# Designing a minibinder for an RNA-binding protein from Thermoprotei

Target sequence: MDKKIHDQGTSTRELIKRKRAQSRCDVNIGKKGVTEQVLNEIKRRLELEKVVKVRILKSALQVTGMDRRSLAEYVARQLNARLVEVRGRTFILAKYEGERDENIKYENKSKVVRFSEEGG

Starting binder sequence: QLSDEELLEQIREERRALSKVISGFLRLGGSDREDALEFLILAIKNFIKKVRALIDQLEKNQQ

Structure prediction before any mutation:
């Protein structure tokens, strides 16, 4: 029995590539800021689609006093989701796929690159 | 299952996330703080909920 999600469906990596190329965003964070409703909608889409592209409207930055990266990191943290990238006023979240993906949380900074450069 | 050290690091990360929300709130000038206050209150509620869950896991690791 091979039930390790080996149904040959789309991998998270492939889904990320598709979201990167997608022109429209799945969810907007707007003038109400980061509300429970918007967090629940992003969470729902993460459960269904595994990868979500989010737009940060300028009004969301104004009402929170946060810059776009801090806001994206905050949303990712609240949803226990992987922050794949921040690009302009959009960001991509992916669902973690088990315990090994927890180590990926450390890759959002250049410090992770320095660890992989050590001579071992 | 996270180790005790990993659980403590998760708590530290939750604190860092809340700190950014607080810093954003404090940067706002006074006139439109109502929506900002709603966000701050939500962030505090979520912080408490998440930290409580992490503490529960720490207690289970002691068993």
């Amino acid at each position: 029995m091979d039930k390790k999600i080996h149904d040959q469906g789309t991998s998270t990596r492939e889904l990320i590539k598709r979201k990167r190329a997608q022109s429209r965003c799945d969810v907007n964070i707007g003038k109400k800021g980061v509300t429970e409703q918007v967090l629940n909608e992003i969470k729902r889409r993460l459960e269904l689609e595994k990868v979500v592209k989010v737009r940060i409207l300028k009004s969301a930055l104004q009402v929170t006093g946060m810059d776009r990266r801090s806001l994206a990191e905050y949303v990712a943290r609240q949803l226990n989701a992987r922050l794949v990238e921040v690009r302009g006023r959009t960001f991509i979240l992916a669902k973690y796929e088990g315990e090994r993906d927890e180590n990926i949380k450390y890759e959002n900074k250049s410090k992770v690159v320095r660890f992989s450069e050590e001579g071992g | 299952q996270l180790s005790d050290e990993e659980l403590l690091e998760q708590i530290r990360e939750e604190r860092r996330a809340l700190s950014k929300v607080i810093s954003g709130f404090l940067r706002l000038g006074g006139s439109d703080r109502e929506d900002a206050l709603e966000f701050l209150i939500l962030a505090i509620k979520n912080f408490i909920k998440k930290v409580r869950a992490l503490i529960d896991q720490l207690e289970k690791n002691q068993q």

All structures and binding effects described here are predicted by computation, and none is a laboratory measurement.

## The Arg77 and Tyr74 surfaces of the target

Problem: The binder's Glu13, in helix 1, rests against the target's Arg77. What does the swap E13F do?

Solution: It is predicted to be severely damaging, and the starting sequence remains the working design. The variant cannot be placed reliably on the target. Possibly a bulky, neutral ring is a poor substitute for an acid beside a positive arginine.

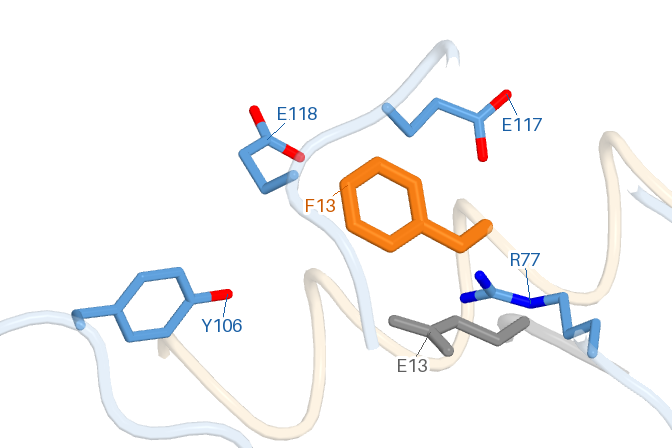
E13F, with the old side chain in gray, the new one in orange, and target residues Arg77, Tyr106, Glu117 and Glu118 in blue. Here and below, any dashes link polar atoms that lie close in one sampled model; some don't hold up in repeat predictions, and the text doesn't count them.

Problem: Next door, the binder's Glu14 lies against target Arg77 and forms a salt bridge with it. How does E14K fare?

Solution: Predicted binding is much weaker. No dependable bound arrangement emerges, plausibly because lysine turns an attraction to Arg77 into a repulsion.

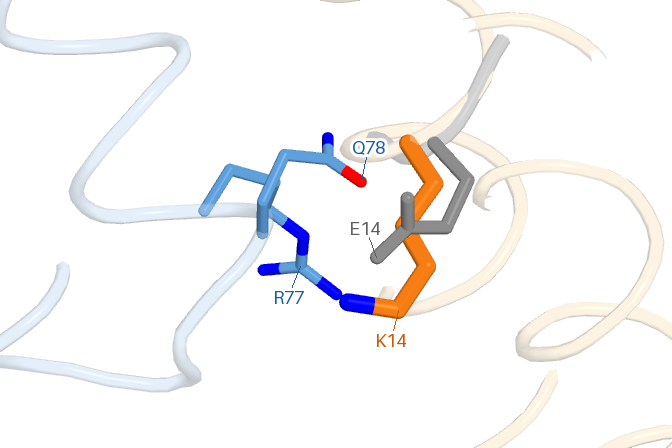
E14K, laid onto the earlier design's pose, with target Arg77 and Gln78.

Problem: In helix 2, the binder's Phe39 nestles among target Val34, Thr64, Met66 and Tyr74. What follows from F39M?

Solution: The swap is computed to be highly unfavorable. Methionine loses Met66 while keeping the other partners. Although hydrophobic, its flexible chain probably fills this space less fully than a flat ring.

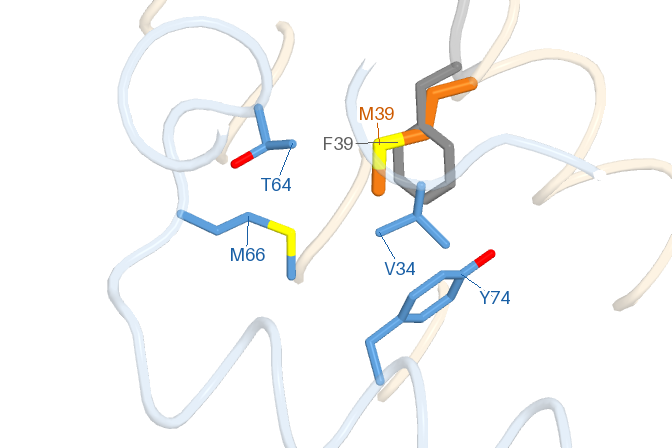
F39M among target Val34, Thr64, Met66 and Tyr74.

Problem: E13D shortens the binder acid that leans on target Arg77. What should we expect?

Solution: This step is expected to reduce affinity. Asp13 still touches Arg77 and even gains a salt bridge to it, so the contacts do not explain the loss. Taken with E13F, it suggests that glutamate's length matters as well as its charge.

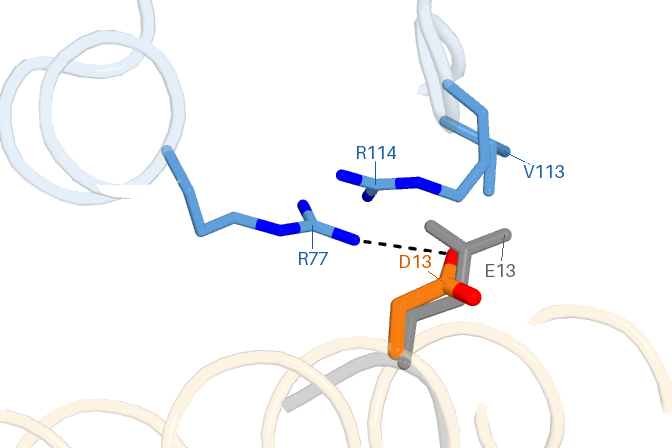
E13D, with the old binder laid onto the new pose, beside target Arg77, Val113 and Arg114.

Problem: What if E14Y puts an aromatic ring where the binder's Glu14 pairs with target Arg77?

Solution: The change is predicted to be harmful. Tyr14 lies against Arg77 and hydrogen-bonds to its backbone, but the salt bridge goes, as does the hydrogen bond from binder Gln10 to Arg77. The new contact apparently cannot repay those losses.

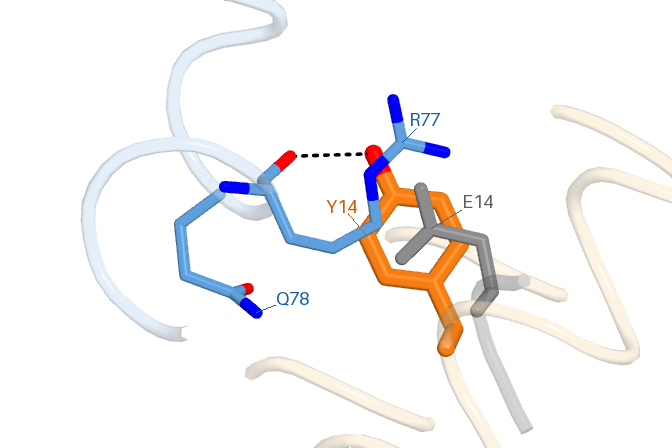
E14Y with target Arg77 and Gln78.

Problem: The binder's Leu42, in helix 2, touches target Thr35 and Glu36. How does the design respond to L42V?

Solution: Predicted binding becomes far weaker. Val42 keeps Glu36 but loses Thr35. Shorter reach is a likely cause, and valine's branching near the backbone also suits helices less well.

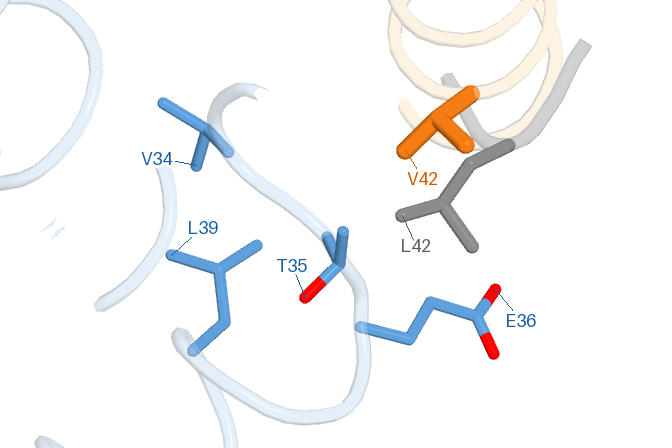
L42V with target Val34, Thr35, Glu36 and Leu39.

Problem: F39Y adds a hydroxyl to the binder ring that meets target Val34, Thr64, Met66 and Tyr74. What is the effect?

Solution: It is predicted to be very damaging. The binder's placement becomes uncertain, perhaps because this largely nonpolar site offers the hydroxyl neither room nor a suitable partner.

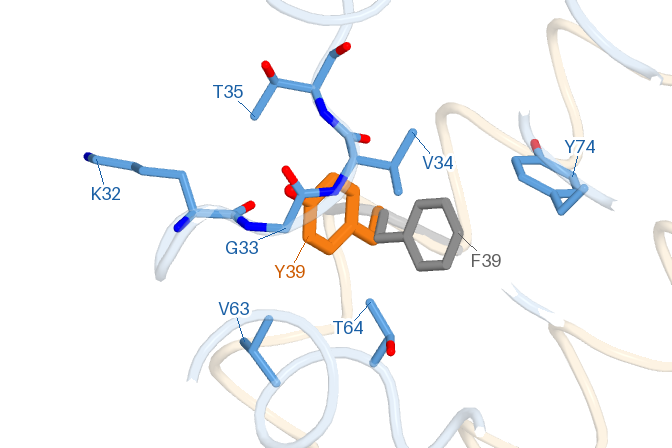
F39Y, laid onto the earlier design's pose, with target residues including Val34, Thr64 and Tyr74.

Problem: The binder's Val21, in helix 1, sits against target Met66 and Tyr74. Where does V21Y lead?

Solution: It is expected to reduce affinity sharply. The complex has no trustworthy geometry, and a reasonable guess is that tyrosine is too large for the space valine occupies.

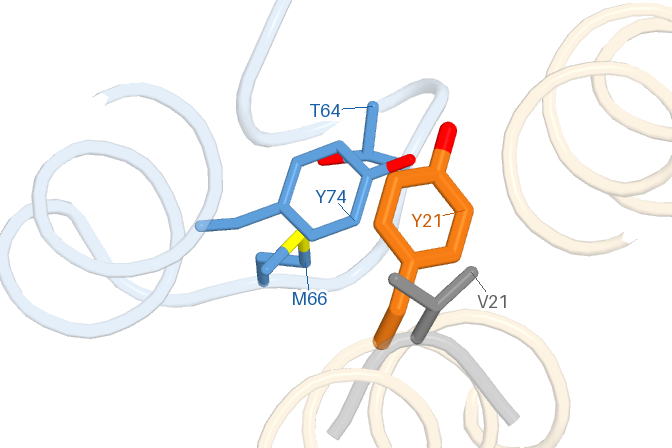
V21Y with target Thr64, Met66 and Tyr74.

Problem: F39H offers target Val34, Thr64, Met66 and Tyr74 a smaller ring in place of the binder's phenylalanine. What happens?

Solution: This swap is computed to be strongly unfavorable, and no convincing binding mode appears. Histidine is probably too polar. Together, the swaps here suggest a need for a ring that is both broad and nonpolar.

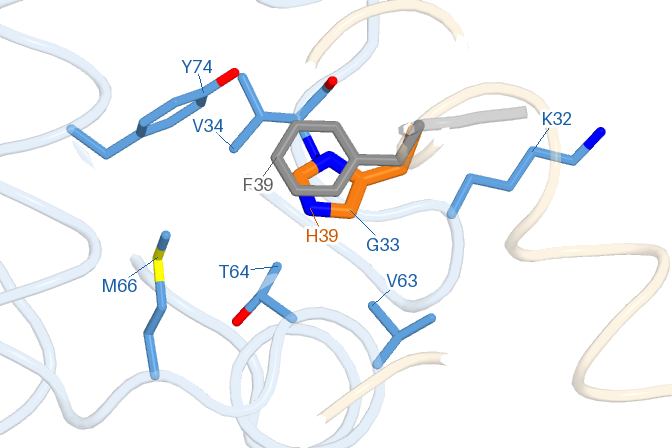
F39H with target residues including Val34, Thr64, Met66 and Tyr74.

Problem: One helical turn along, the binder's Ala43 touches target Tyr74. What comes of A43S?

Solution: It is predicted to be very harmful. Ser43 still touches Tyr74, so the contacts leave this unexplained. Burying a hydroxyl or destabilizing the helix may be the cost.

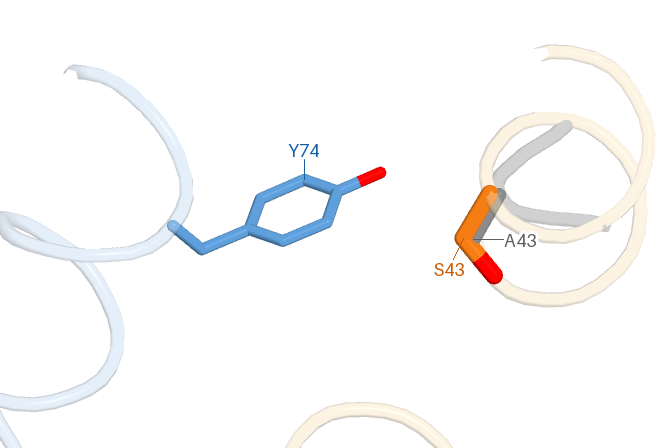
A43S beside target Tyr74.

## Helix 1 and the target's charged side chains

Problem: The binder's Gln10 hydrogen-bonds to target Arg77. How does Q10A compare with the working design?

Solution: Predicted binding is much weaker, so the working design is still the starting sequence. Ala10 makes no lasting contact with the target, which suggests that a polar group reaching Arg77 is valuable.

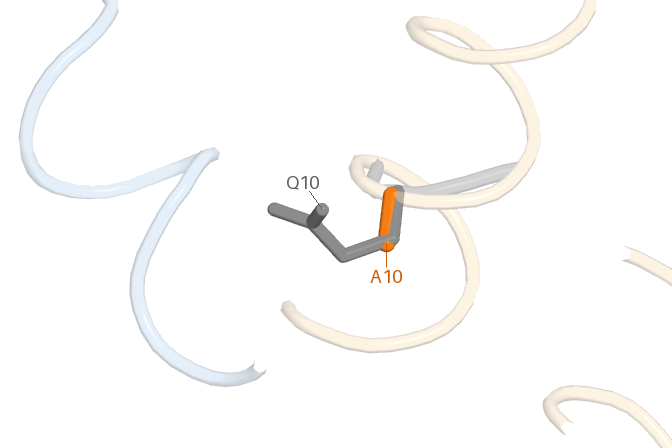
Q10A, with the old binder laid onto the new pose and no target residue near enough to draw.

Problem: The binder's Lys20 forms a salt bridge with target Glu73. What does K20L bring?

Solution: It is predicted to be advantageous, and K20L enters the working design. Leu20 gives up the bridge and settles against target Ser70, the binder shifts, and its Ala17 gains contact with target Arg77. Exposed salt bridges often contribute little because water competes for both charges, so the new packing may be worth more.

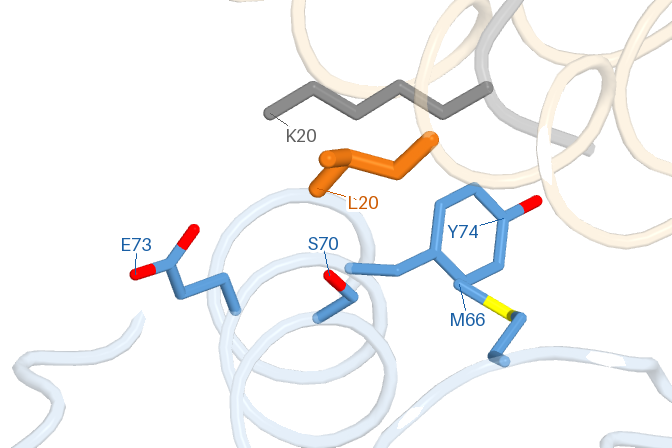
K20L with target Met66, Ser70, Glu73 and Tyr74.

Problem: With Leu20 in place, the binder's Gln10 still hydrogen-bonds to target Arg77. What does Q10E do?

Solution: The swap is expected to enhance affinity, and it joins K20L in the working design. Glu10 makes a salt bridge to Arg77. Glutamate has about the same reach as glutamine, which alanine lacks, and the added negative charge likely accounts for the gain.

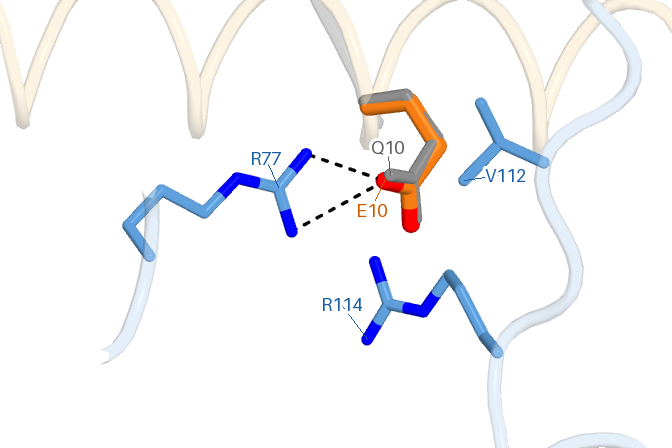
Q10E, with the old binder laid onto the new pose, beside target Arg77, Val112 and Arg114.

## The target's Gly65 loop and the binder's periphery

Problem: Late in helix 1, the binder's Arg27 hydrogen-bonds to the backbone of target Gly65. How does R27M turn out?

Solution: It is computed to be unfavorable and is set aside. Met27 only grazes Gly65, while the binder moves and its Glu9 meets target Lys109. Methionine's side chain cannot donate a hydrogen bond, which probably loosens the hold on this loop.

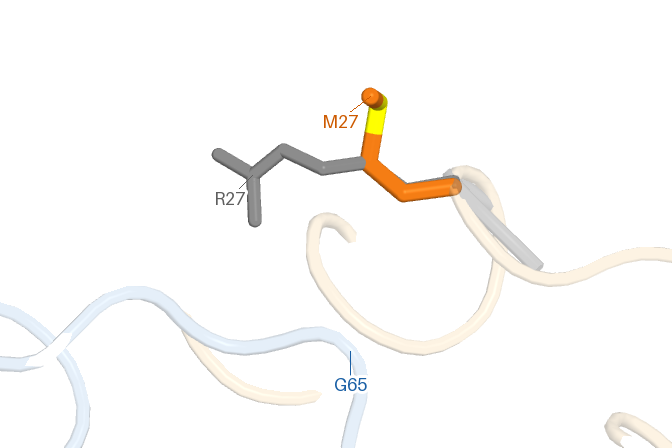
R27M, with the old binder laid onto the new pose, beside target Gly65.

Problem: The binder's Lys60, in helix 2, has no persistent partner on the target. What about K60R?

Solution: The swap is predicted to be harmless but brings no clear gain, so Lys60 stays. Arg60 finds no regular partner either, as seems natural for a similar side chain away from the interface.

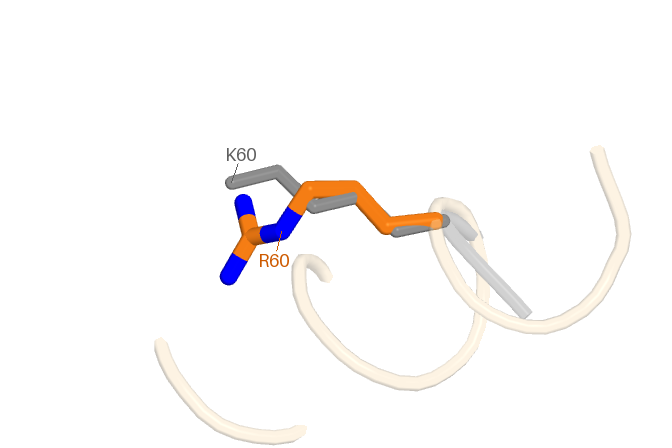
K60R, with the old binder laid onto the new pose and no target residue within drawing range.

## The middle of helix 1

Problem: In the working design, Glu14 forms a salt bridge with target Arg77. What results from E14D?

Solution: Predicted binding is weaker, and Glu14 is retained. Asp14 keeps the bridge and adds a hydrogen bond to target Gln78, but the binder repositions. Its Glu10 now touches Arg77 without a salt bridge, its Ala17 leaves Arg77, and its Leu20 leaves target Ser70. Binder Asp35 and Ala36 pick up target Lys31 and Val63, respectively. The shorter acid may keep its partner only by pulling other residues out of place.

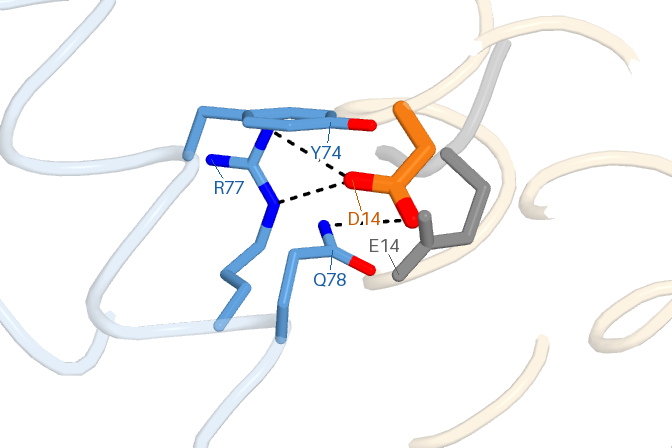
E14D, with the old binder laid onto the new pose, beside target Tyr74, Arg77 and Gln78.

Problem: The binder's Ala17 lies against target Tyr74 and Arg77. How does A17I fare?

Solution: This step is predicted to be highly damaging, so Ala17 stays. No reliable complex is found, most likely because branched isoleucine crowds a gap sized for a methyl group.

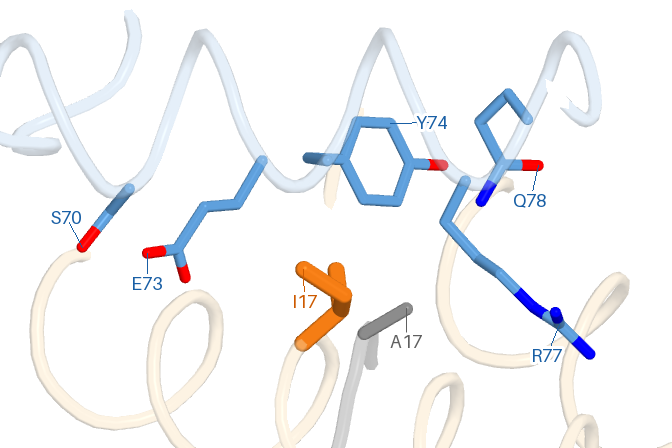
A17I, laid onto the earlier design's pose, with target Ser70, Glu73, Tyr74, Arg77 and Gln78.

## The interface as a whole

The best design carries K20L and Q10E, and its predicted binding is much stronger than that of the starting binder. Its interface is modelled with confidence.

Final binder sequence: QLSDEELLEEIREERRALSLVISGFLRLGGSDREDALEFLILAIKNFIKKVRALIDQLEKNQQ

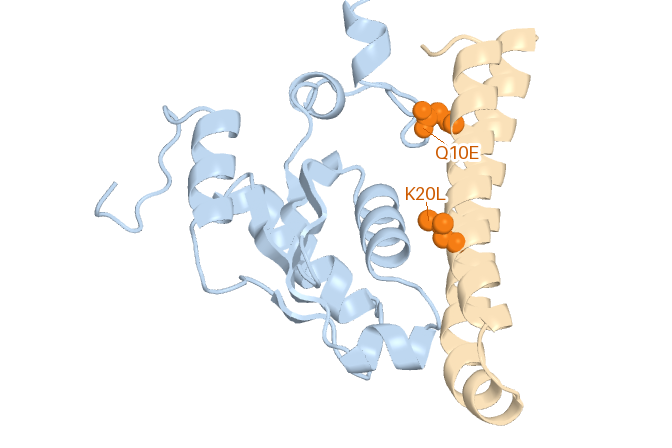
The final complex, with the target in pale blue, the binder in pale orange, and the side chains changed by Q10E and K20L as orange spheres.

What does this target want from a binder? Around target Arg77, the predictions favor glutamates at binder positions 10 and 14, both forming salt bridges, with another at 13. They discourage shortening the acids at 13 and 14, making them aromatic, reversing the charge at 14, or trimming position 10 to alanine.

Around target Tyr74, they favor closely fitted nonpolar groups on the binder: Phe39, which also reaches target Val34, Thr64 and Met66, and compact Ala17 and Val21. Extra bulk at 17 or 21, polarity at 39 or 43, a flexible chain at 39 and valine in place of Leu42 all carry large predicted penalties.

Elsewhere, the predictions prefer binder Leu20 against target Ser70 to a lysine paired with target Glu73. They also favor keeping binder Arg27 as a hydrogen-bond donor to the backbone of target Gly65, beside binder Leu28, which is untested but rests on target Thr64 and Gly65.